The target was the Cupin 2 conserved barrel domain-containing protein from Dietzia timorensis, and the binder was a nanobody, a single antibody domain that reaches its target mostly through three loops, CDR1 to CDR3.

Target sequence: MEQNASSDNEGAAEWALIDSLGSAHPGGSTSKGVPEVKLLDVREGVRIIRIAFRAGDVMASHKAPGPIVILGQTGEVDVRIGNEGDPEAGDVTLRPGSALHIDSGKVHSLFANGPATVTLLLLTGT

Starting nanobody: QVQLVESGGGLVQVGGSLRLSCVVSGSDFSDTRVGWYRQAPGKRREMVADIIFDWLIQYAGSVKGRFTISRDNAKKTSYLQMNNVKPEDTGVYYCRLQFRDTYWGQGTQVTVSS

Predicted structure:
């Protein structure tokens, strides 16, 4: 089950097991300061993404096209939500066993002081 | 059955521009991660730019501000616009598609000359 078929049969199965949620940054990337982002699965209504950080990696401020849920898998990730002056702005340290829900279009950034991995669920609503 | 075909490589003068294209067939495209990687002689393959459906775009520091990645989902095509090219941009440029599995194109040569 570790390697799914790469055929045109995507979406045919009624269920799938998603492994490797806690896998560390593979170390082979040449992109300094940028975490490894891997699309693990695409289902109706959700995209399942692993983000693996080396120490010091930053996912710069951006917005998601839908609501997101970020699940801590290993290590700690600091999440900044909102801009300066936003009364709804916040800072959260995401750890294993914690989840963070962020509304669609809300600006956020992620930073890892040490190695860390999170799972991001992008909710597409359709 | 998934195929990635790069095109648009060639000879370009320092400071010039070049646009690479990657056409994908045999797979859905809209919900995928598409990237461009390059390999210079004697060096390891490195990420240049990456676009993850309509969510996130990432660039290597060495090309930020000079290169732009984009995608046209209707044409199942990714583009890499290379502006203000430098000699260190010389290499073979590969398209990469990631869904559950990873697929690579055959590469297109870019040579920057003075």
């Amino acid at each position: 089950m570790e390697q799914n078929a790469s055929s045109d049969n995507e979406g045919a199965a009624e269920w799938a097991l998603i492994d490797s949620l806690g896998s560390a940054h593979p170390g082979g990337s040449t992109s300094k300061g940028v975490p490894e982002v891997k699309l693990l699965d695409v289902r109706e209504g959700v995209r399942i993404i692993r983000i693996a950080f080396r120490a010091g990696d930053v996912m710069a401020s951006h917005k998601a096209p839908g609501p997101i849920v970020i699940l801590g898998q290993t290590g700690e990730v600091d999440v900044r939500i909102g801009n300066e002056g936003d009364p709804e702005a916040g800072d959260v340290t995401l750890r294993p066993g914690s989840a963070l829900h962020i509304d669609s279009g809300k600006v956020h950034s992620l930073f890892a002081n040490g190695p860390a991995t999170v799972t991001l669920l992008l909710l597409t609503g359709t | 059955q998934v195929q990635l075909v790069e095109s648009g490589g060639g000879l370009v003068q320092v400071g010039g521009s070049l646009r690479l294209s990657c056409v994908v067939s045999g797979s859905d495209f809209s919900d995928t991660r598409v990237g461009w990687y390059r390999q210079a002689p004697g060096k390891r393959r490195e990420m240049v730019a990456d676009i993850i459906f309509d969510w996130l775009i990432q660039y290597a520091g060495s090309v930020k501000g000079r290169f732009t990645i984009s995608r046209d989902n209707a044409k199942k095509t990714s583009y890499l616009q290379m502006n203000n090219v430098k000699p260190e941009d010389t290499g073979v440029y590969y398209c990469r598609l990631q869904f559950r599995d990873t697929y690579w194109g055959q590469g297109t040569q870019v040579t920057v000359s003075s």

Everything said here about structure or binding was computed; nothing was measured at the bench. Residues were numbered sequentially along each chain.

The site lay on the face of a β-barrel. Its strands offered a greasy patch (Val37, Leu39, Val42, Ile49, Met59, Leu120, Leu122) with charged residues set into it: Lys38, Asp41 and Arg47. Loops added Val34, His62, Ala64 and Pro65 at the edge.

The starting nanobody met this surface with all three CDRs. In CDR1, Asp31 paired with target Arg47 and Arg33 hydrogen-bonded to the backbone of target Val37. CDR2 supplied most of the hydrophobic contact, with Trp55 at its center. In CDR3, Phe99 lay against target Val42 and Arg100 formed a salt bridge with target Asp41. Each design below was judged against the current lead, which at first was this starting nanobody.

## Design 1: Q58G + F99Y

Two binder residues changed. Gln58, in CDR2, had rested on target Val34, and Phe99, in CDR3, on target Val42. Q58G removed a side chain, while F99Y added a hydroxyl to an aromatic ring.

The design ranked far worse in silico, and the current lead stayed. The model gave no trustworthy placement for either new residue. Glycine had no side chain to offer Val34, which may have contributed, but the two edits could not be separated.

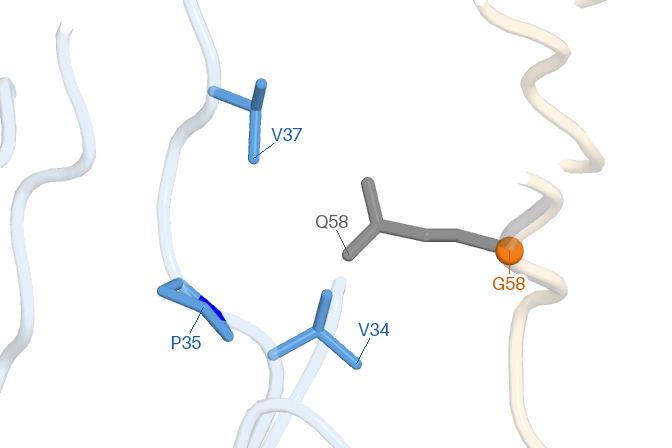
Close-up of Q58G laid onto the earlier design's pose, with the old side chain in gray, the new residue in orange and target residues Val34, Pro35 and Val37 in blue. Throughout, dashed lines are the polar contacts of just the one model drawn; the text goes by what most predictions agree on, which may be fewer bonds.

## Design 2: D28T + R100K

Asp28, in CDR1, had no settled contact with the target. Arg100, in CDR3, held the salt bridge with target Asp41. D28T removed a negative charge; R100K swapped one positive side chain for another.

Predicted affinity increased, and this design became the current lead, carrying both edits forward. Lys100 kept the salt bridge and also lay against Asp41, as expected if positive charge was what mattered there. Thr28 still made no settled contact. The whole pose shifted, however, and binder Met47 gained a backbone-to-backbone hydrogen bond with target Ser29, so neither edit could claim the gain.

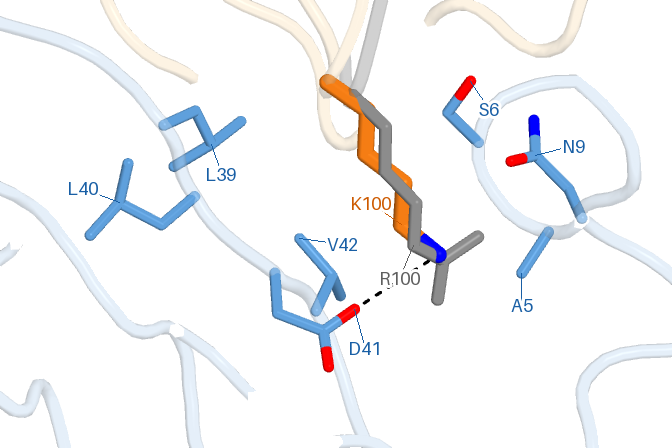
Close-up of R100K beside target residues Ala5, Ser6, Asn9, Leu39, Leu40, Asp41 and Val42.

## Design 3: D101G

This was a single edit in CDR3, next door to Lys100. Asp101 had made no settled contact with the target, so there seemed little to lose.

Even so, the design came out behind in the prediction, and the current lead stayed. Gly101 only grazed target Asn4. The contacts did not explain the drop; glycine's extra flexibility may have loosened the loop.

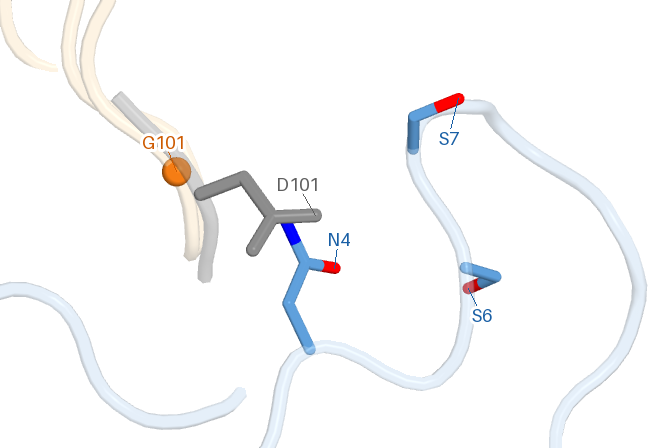
Close-up of D101G beside target residues Asn4, Ser6 and Ser7.

## Design 4: F99L + K100R

Both edits fell in CDR3. Phe99 now lay across target Leu39 and Val42, and Lys100 touched and paired with target Asp41. F99L traded an aromatic ring for a smaller hydrophobic side chain, and K100R restored the starting arginine.

This was a poorer predicted binder than the current lead, which stayed. Leu99 kept only a slight touch on Leu39. Arg100 held its salt bridge but sat near target Arg43, a like charge. Lost hydrophobic contact and charge repulsion were both plausible causes, and the pair left them tangled.

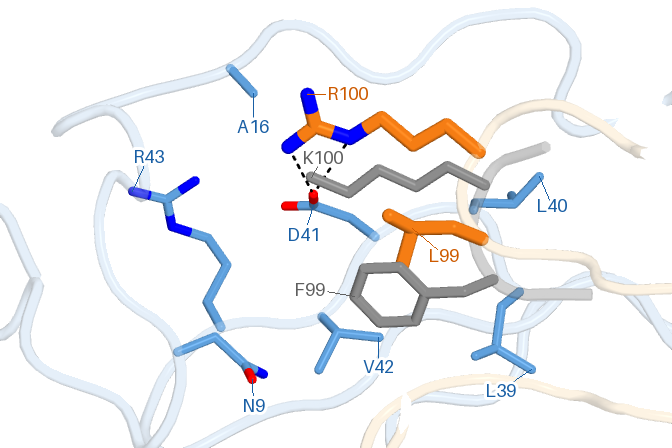
Close-up of F99L and K100R beside target residues Asn9, Ala16, Leu39, Leu40, Asp41, Val42 and Arg43.

## Design 5: I52L

Ile52, in CDR2, had rested on target Val37. I52L kept the size and greasiness of the side chain and changed only its branching.

The design outperformed the current lead in silico and replaced it. Leu52 now reached target Leu39 and Ile49. Nearby, binder Glu46 gained contact and a hydrogen bond with target Thr30, and Leu56 gained Val37. In exchange, the Met47 bond to Ser29 and Trp55's contact with Ile49 were lost. The likely reason was that leucine's shape suited this hydrophobic patch better.

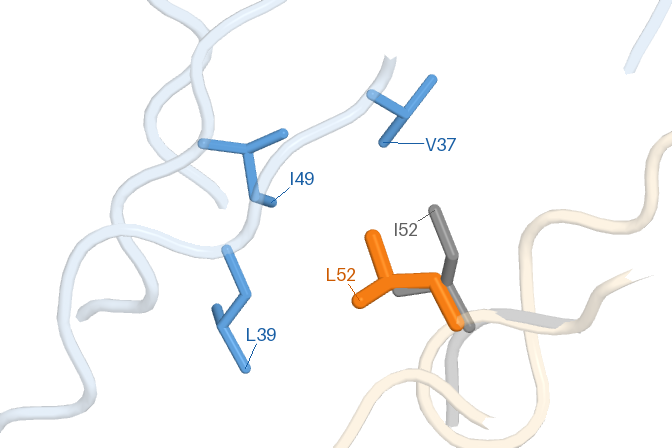
Close-up of I52L beside target residues Val37, Leu39 and Ile49.

## Design 6: D31G

Asp31, in CDR1, touched target Val42 and formed a salt bridge with target Arg47. D31G removed the whole side chain, charge included.

The predicted affinity decreased sharply, and the current lead stayed. No reliable pose came back for Gly31. With one edit in play, the inference was fairly direct: target Arg47 had lost its negatively charged partner.

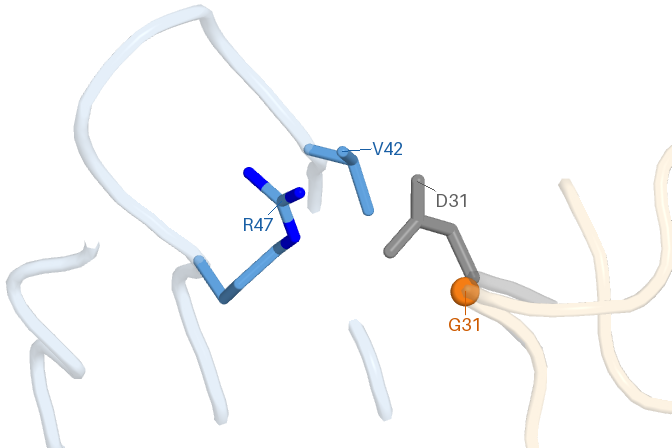
Close-up of D31G laid onto the earlier design's pose, beside target residues Val42 and Arg47.

## Design 7: L56W + Y59V

Leu56, in CDR2, sat among target Val37, Met59 and His62. Tyr59, nearby, made only a slight contact with target Val34. L56W added bulk, and Y59V took some away.

The design ranked worse in the prediction, so the current lead stayed. Trp56 actually touched more of the strands: Val37, Ile49, Ile51, Met59 and Leu120. Arg33 also gained a salt bridge with target Glu36. But Val59 touched nothing steadily, Glu46 lost Thr30, and Trp55 lost His62. The larger ring may have crowded its neighbors, though Y59V could have contributed.

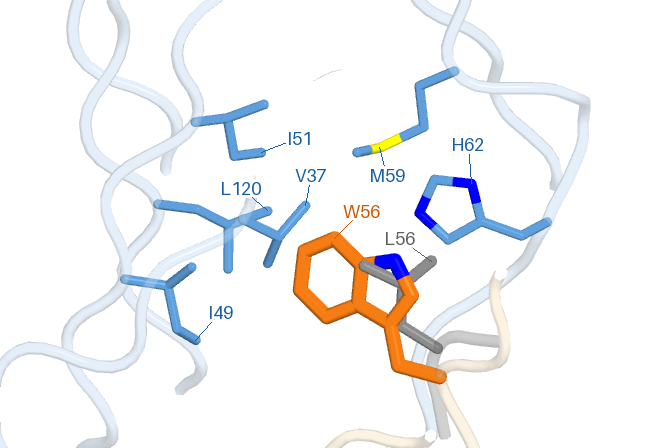
Close-up of L56W beside target residues Val37, Ile49, Ile51, Met59, His62 and Leu120.

## Design 8: Q98W + K100N

Gln98, in CDR3, lay against target Leu39 and hydrogen-bonded to its backbone. Lys100 held the salt bridge with target Asp41. Q98W replaced a polar side chain with a large aromatic one, and K100N removed a positive charge.

This design fell far behind in the prediction, and the current lead stayed. Neither new residue could be placed with any confidence. Asparagine, being neutral, could not pair with Asp41 as lysine had, but the share owed to Q98W remained unknown.

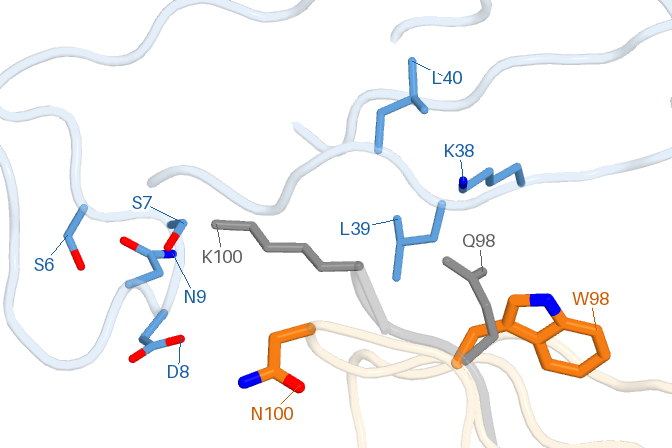
Close-up of Q98W and K100N laid onto the earlier design's pose, beside target residues Ser6, Ser7, Asp8, Asn9, Lys38, Leu39 and Leu40.

## Design 9: R33Y + L56T

Arg33, in CDR1, touched target Val37 and hydrogen-bonded to its backbone. Leu56 still filled its place by Val37, Met59 and His62. R33Y exchanged a charged side chain for an aromatic one; L56T put a smaller, more polar residue in a greasy spot.

It was a far poorer predicted binder, and the current lead stayed. Tyr33 touched Val37 and Leu39 but lost the hydrogen bond. Thr56 had no settled contact, and Glu46 lost Thr30. Less hydrophobic contact at position 56 was a likely factor, not an isolated one.

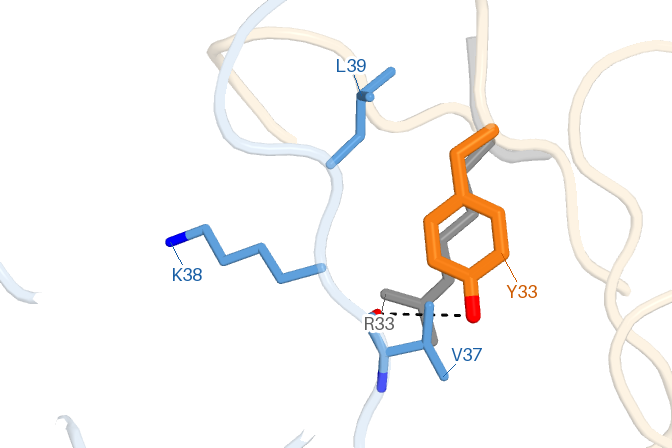
Close-up of R33Y beside target residues Val37, Lys38 and Leu39.

## Design 10: L56S + F99W

Position 56 changed again, this time to small, polar serine. Alongside it, Phe99, which lay on target Leu39 and Val42, became the larger tryptophan.

In silico, the design underperformed by a wide margin, and the current lead stayed. The model could not settle either residue. Serine offered little to the hydrophobic surroundings of Leu56, a reasonable partial explanation, but F99W was never tested alone.

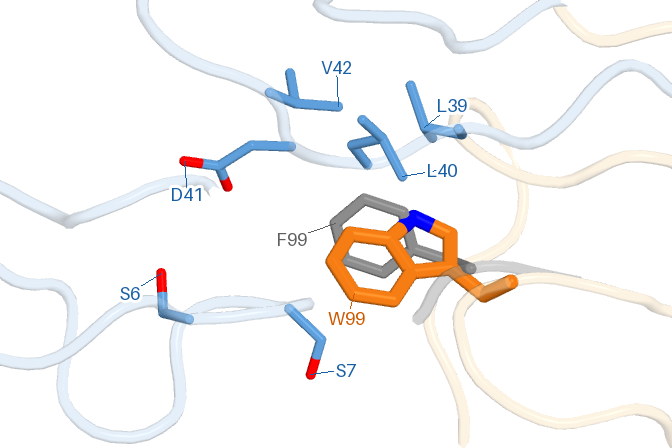
Close-up of F99W beside target residues Ser6, Ser7, Leu39, Leu40, Asp41 and Val42.

## Design 11: W55V

Trp55, in CDR2, had the broadest contact of any binder residue. It touched target His62, Lys63, Ala64, Pro65, Leu120 and Leu122, and its side chain hydrogen-bonded to the backbone of Lys63. W55V kept a hydrophobic residue but gave up most of its size.

The prediction put this design far behind, and the current lead stayed. Val55 had no dependable pose. Valine was probably too small to cover the same surface, and it could not form the side-chain hydrogen bond.

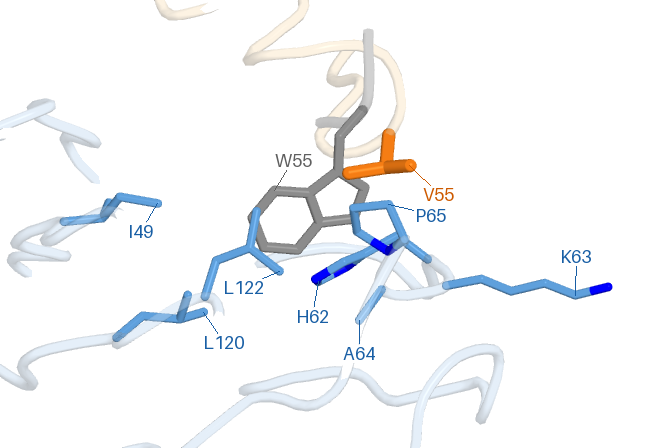
Close-up of W55V beside target residues Ile49, His62, Lys63, Ala64, Pro65, Leu120 and Leu122.

## Design 12: T32S

Thr32, in CDR1, made only a slight contact with target Leu39. T32S removed a single methyl group, the gentlest edit so far.

Predicted affinity decreased nonetheless, and the current lead stayed. Ser32 touched Leu39 just as lightly. The changes came elsewhere: Phe53 gained Ile49, while Glu46 lost Thr30 and Met47 lost a backbone hydrogen bond to target Ser31. How the missing methyl led to those losses was not clear from the contacts.

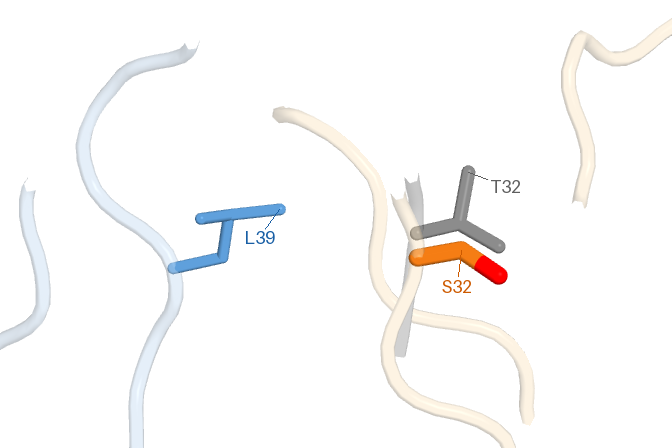
Close-up of T32S beside target residue Leu39.

## Design 13: R33K + F53Y

Arg33 touched target Val37 and hydrogen-bonded to its backbone. Phe53, in CDR2, lay on target Leu39, Arg47 and Leu122. R33K kept the positive charge, and F53Y kept the ring while adding a hydroxyl.

This design came out ahead in the prediction and became the current lead, with both edits carried forward. Lys33 preserved the hydrogen bond. Tyr53 lost Leu122 but added a hydrogen bond to Arg47, while Trp55 gained Ile49 and Ile68. Gln98 lost its bond to the Leu39 backbone. Tyrosine's polar group beside Arg47 was a plausible source of the gain, but R33K arrived with it.

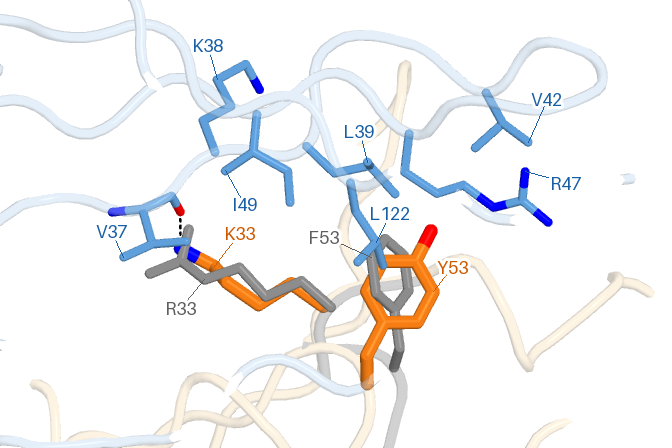
Close-up of R33K and F53Y beside target residues Val37, Lys38, Leu39, Val42, Arg47, Ile49 and Leu122.

## Design 14: Y53L + Q58S

Tyr53 touched target Leu39 and Arg47 and hydrogen-bonded to Arg47. Gln58 touched target Val34 and Pro35, with a side-chain hydrogen bond to the Pro35 backbone. Y53L removed the ring and hydroxyl; Q58S shortened a polar side chain.

The design ranked worse in silico, and the current lead stayed. Leu53 kept only Arg47, without the hydrogen bond, and Ser58 just brushed Val34. Leu56 also lost Val37 and Ile49. Both edits gave up polar contacts, so the blame could not be divided.

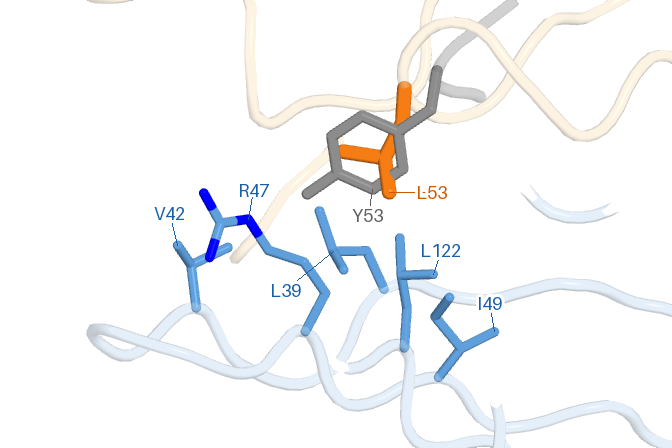
Close-up of Y53L beside target residues Leu39, Val42, Arg47, Ile49 and Leu122.

## Design 15: Q58F + Y59Q

Gln58 still held target Val34 and Pro35, and Tyr59 still made its slight contact with Val34. Q58F brought in a large aromatic side chain, and Y59Q took one out.

It proved a much poorer predicted binder, and the current lead stayed. Phe58 touched Val34 and Val37 but lost Pro35, hydrogen bond included, which phenylalanine's nonpolar side chain could not replace. Gln59 had only faint contacts. Leu52 also lost Leu39 and Ile49, outweighing, perhaps, the bond Gln98 regained with the Leu39 backbone.

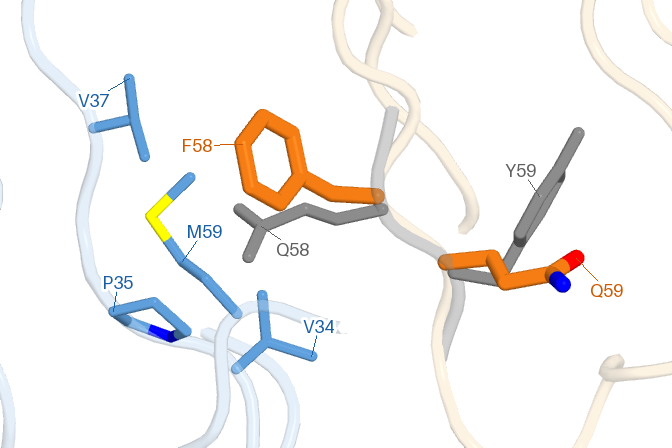
Close-up of Q58F and Y59Q beside target residues Val34, Pro35, Val37 and Met59.

## Design 16: K33Y + F99Y

Lys33 hydrogen-bonded to the backbone of target Val37. Phe99 lay on target Leu39, Asp41 and Val42. Both became tyrosine.

The design trailed the current lead by a wide margin in the prediction. Tyr99 kept every contact and added hydrogen bonds to Asp41 and the Val42 backbone. Tyr33 touched Val37 but lost its hydrogen bond, and Glu46, Tyr53 and Trp55 each lost a contact. The loss at position 33 may have mattered, but the contacts alone did not account for so large a drop.

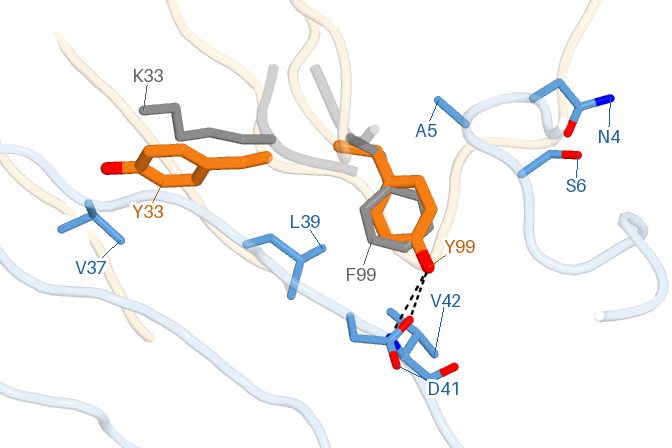
Close-up of K33Y and F99Y beside target residues Asn4, Ala5, Ser6, Val37, Leu39, Asp41 and Val42.

## The final lead

The design from the thirteenth round remained the best. It carried D28T, R33K, I52L, F53Y and R100K, and was a far better predicted binder than the starting nanobody.

Final sequence: QVQLVESGGGLVQVGGSLRLSCVVSGSTFSDTKVGWYRQAPGKRREMVADILYDWLIQYAGSVKGRFTISRDNAKKTSYLQMNNVKPEDTGVYYCRLQFKDTYWGQGTQVTVSS

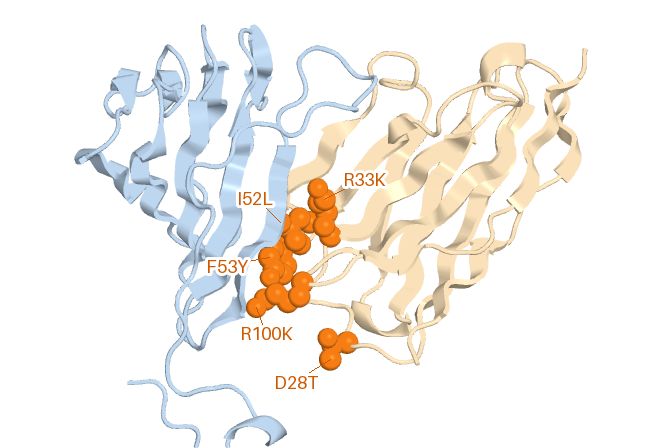
The whole final complex, with the target in pale blue, the binder in pale orange and the side chains that differ from the start as orange spheres.

## What this target wanted from a binder

The predictions favored a hydrophobic CDR2 core framed by matched charges. The clearest lessons came from single edits. Position 55 needed tryptophan's breadth, position 31 an acid facing target Arg47, and position 52 was better as leucine than isoleucine.

Elsewhere, edits had come in pairs, so the advice is softer. Position 56 seemed to want leucine: tryptophan, threonine and serine all accompanied losses. Position 99 seemed to want phenylalanine, since leucine, tryptophan and tyrosine fared no better. Position 100 favored a positive charge for target Asp41, with lysine preferred to arginine. Lysine at 33 and tyrosine at 53 arrived together in a gain, and tyrosine at 33 appeared only in losing designs. Glutamine looked best kept at 58, and probably at 98.

The things to avoid were small or polar replacements in the greasy center, lost charge partners, and extra bulk added for its own sake. Quiet positions deserved care too: T32S and D101G each lowered the predicted ranking, though neither original residue had much contact to lose.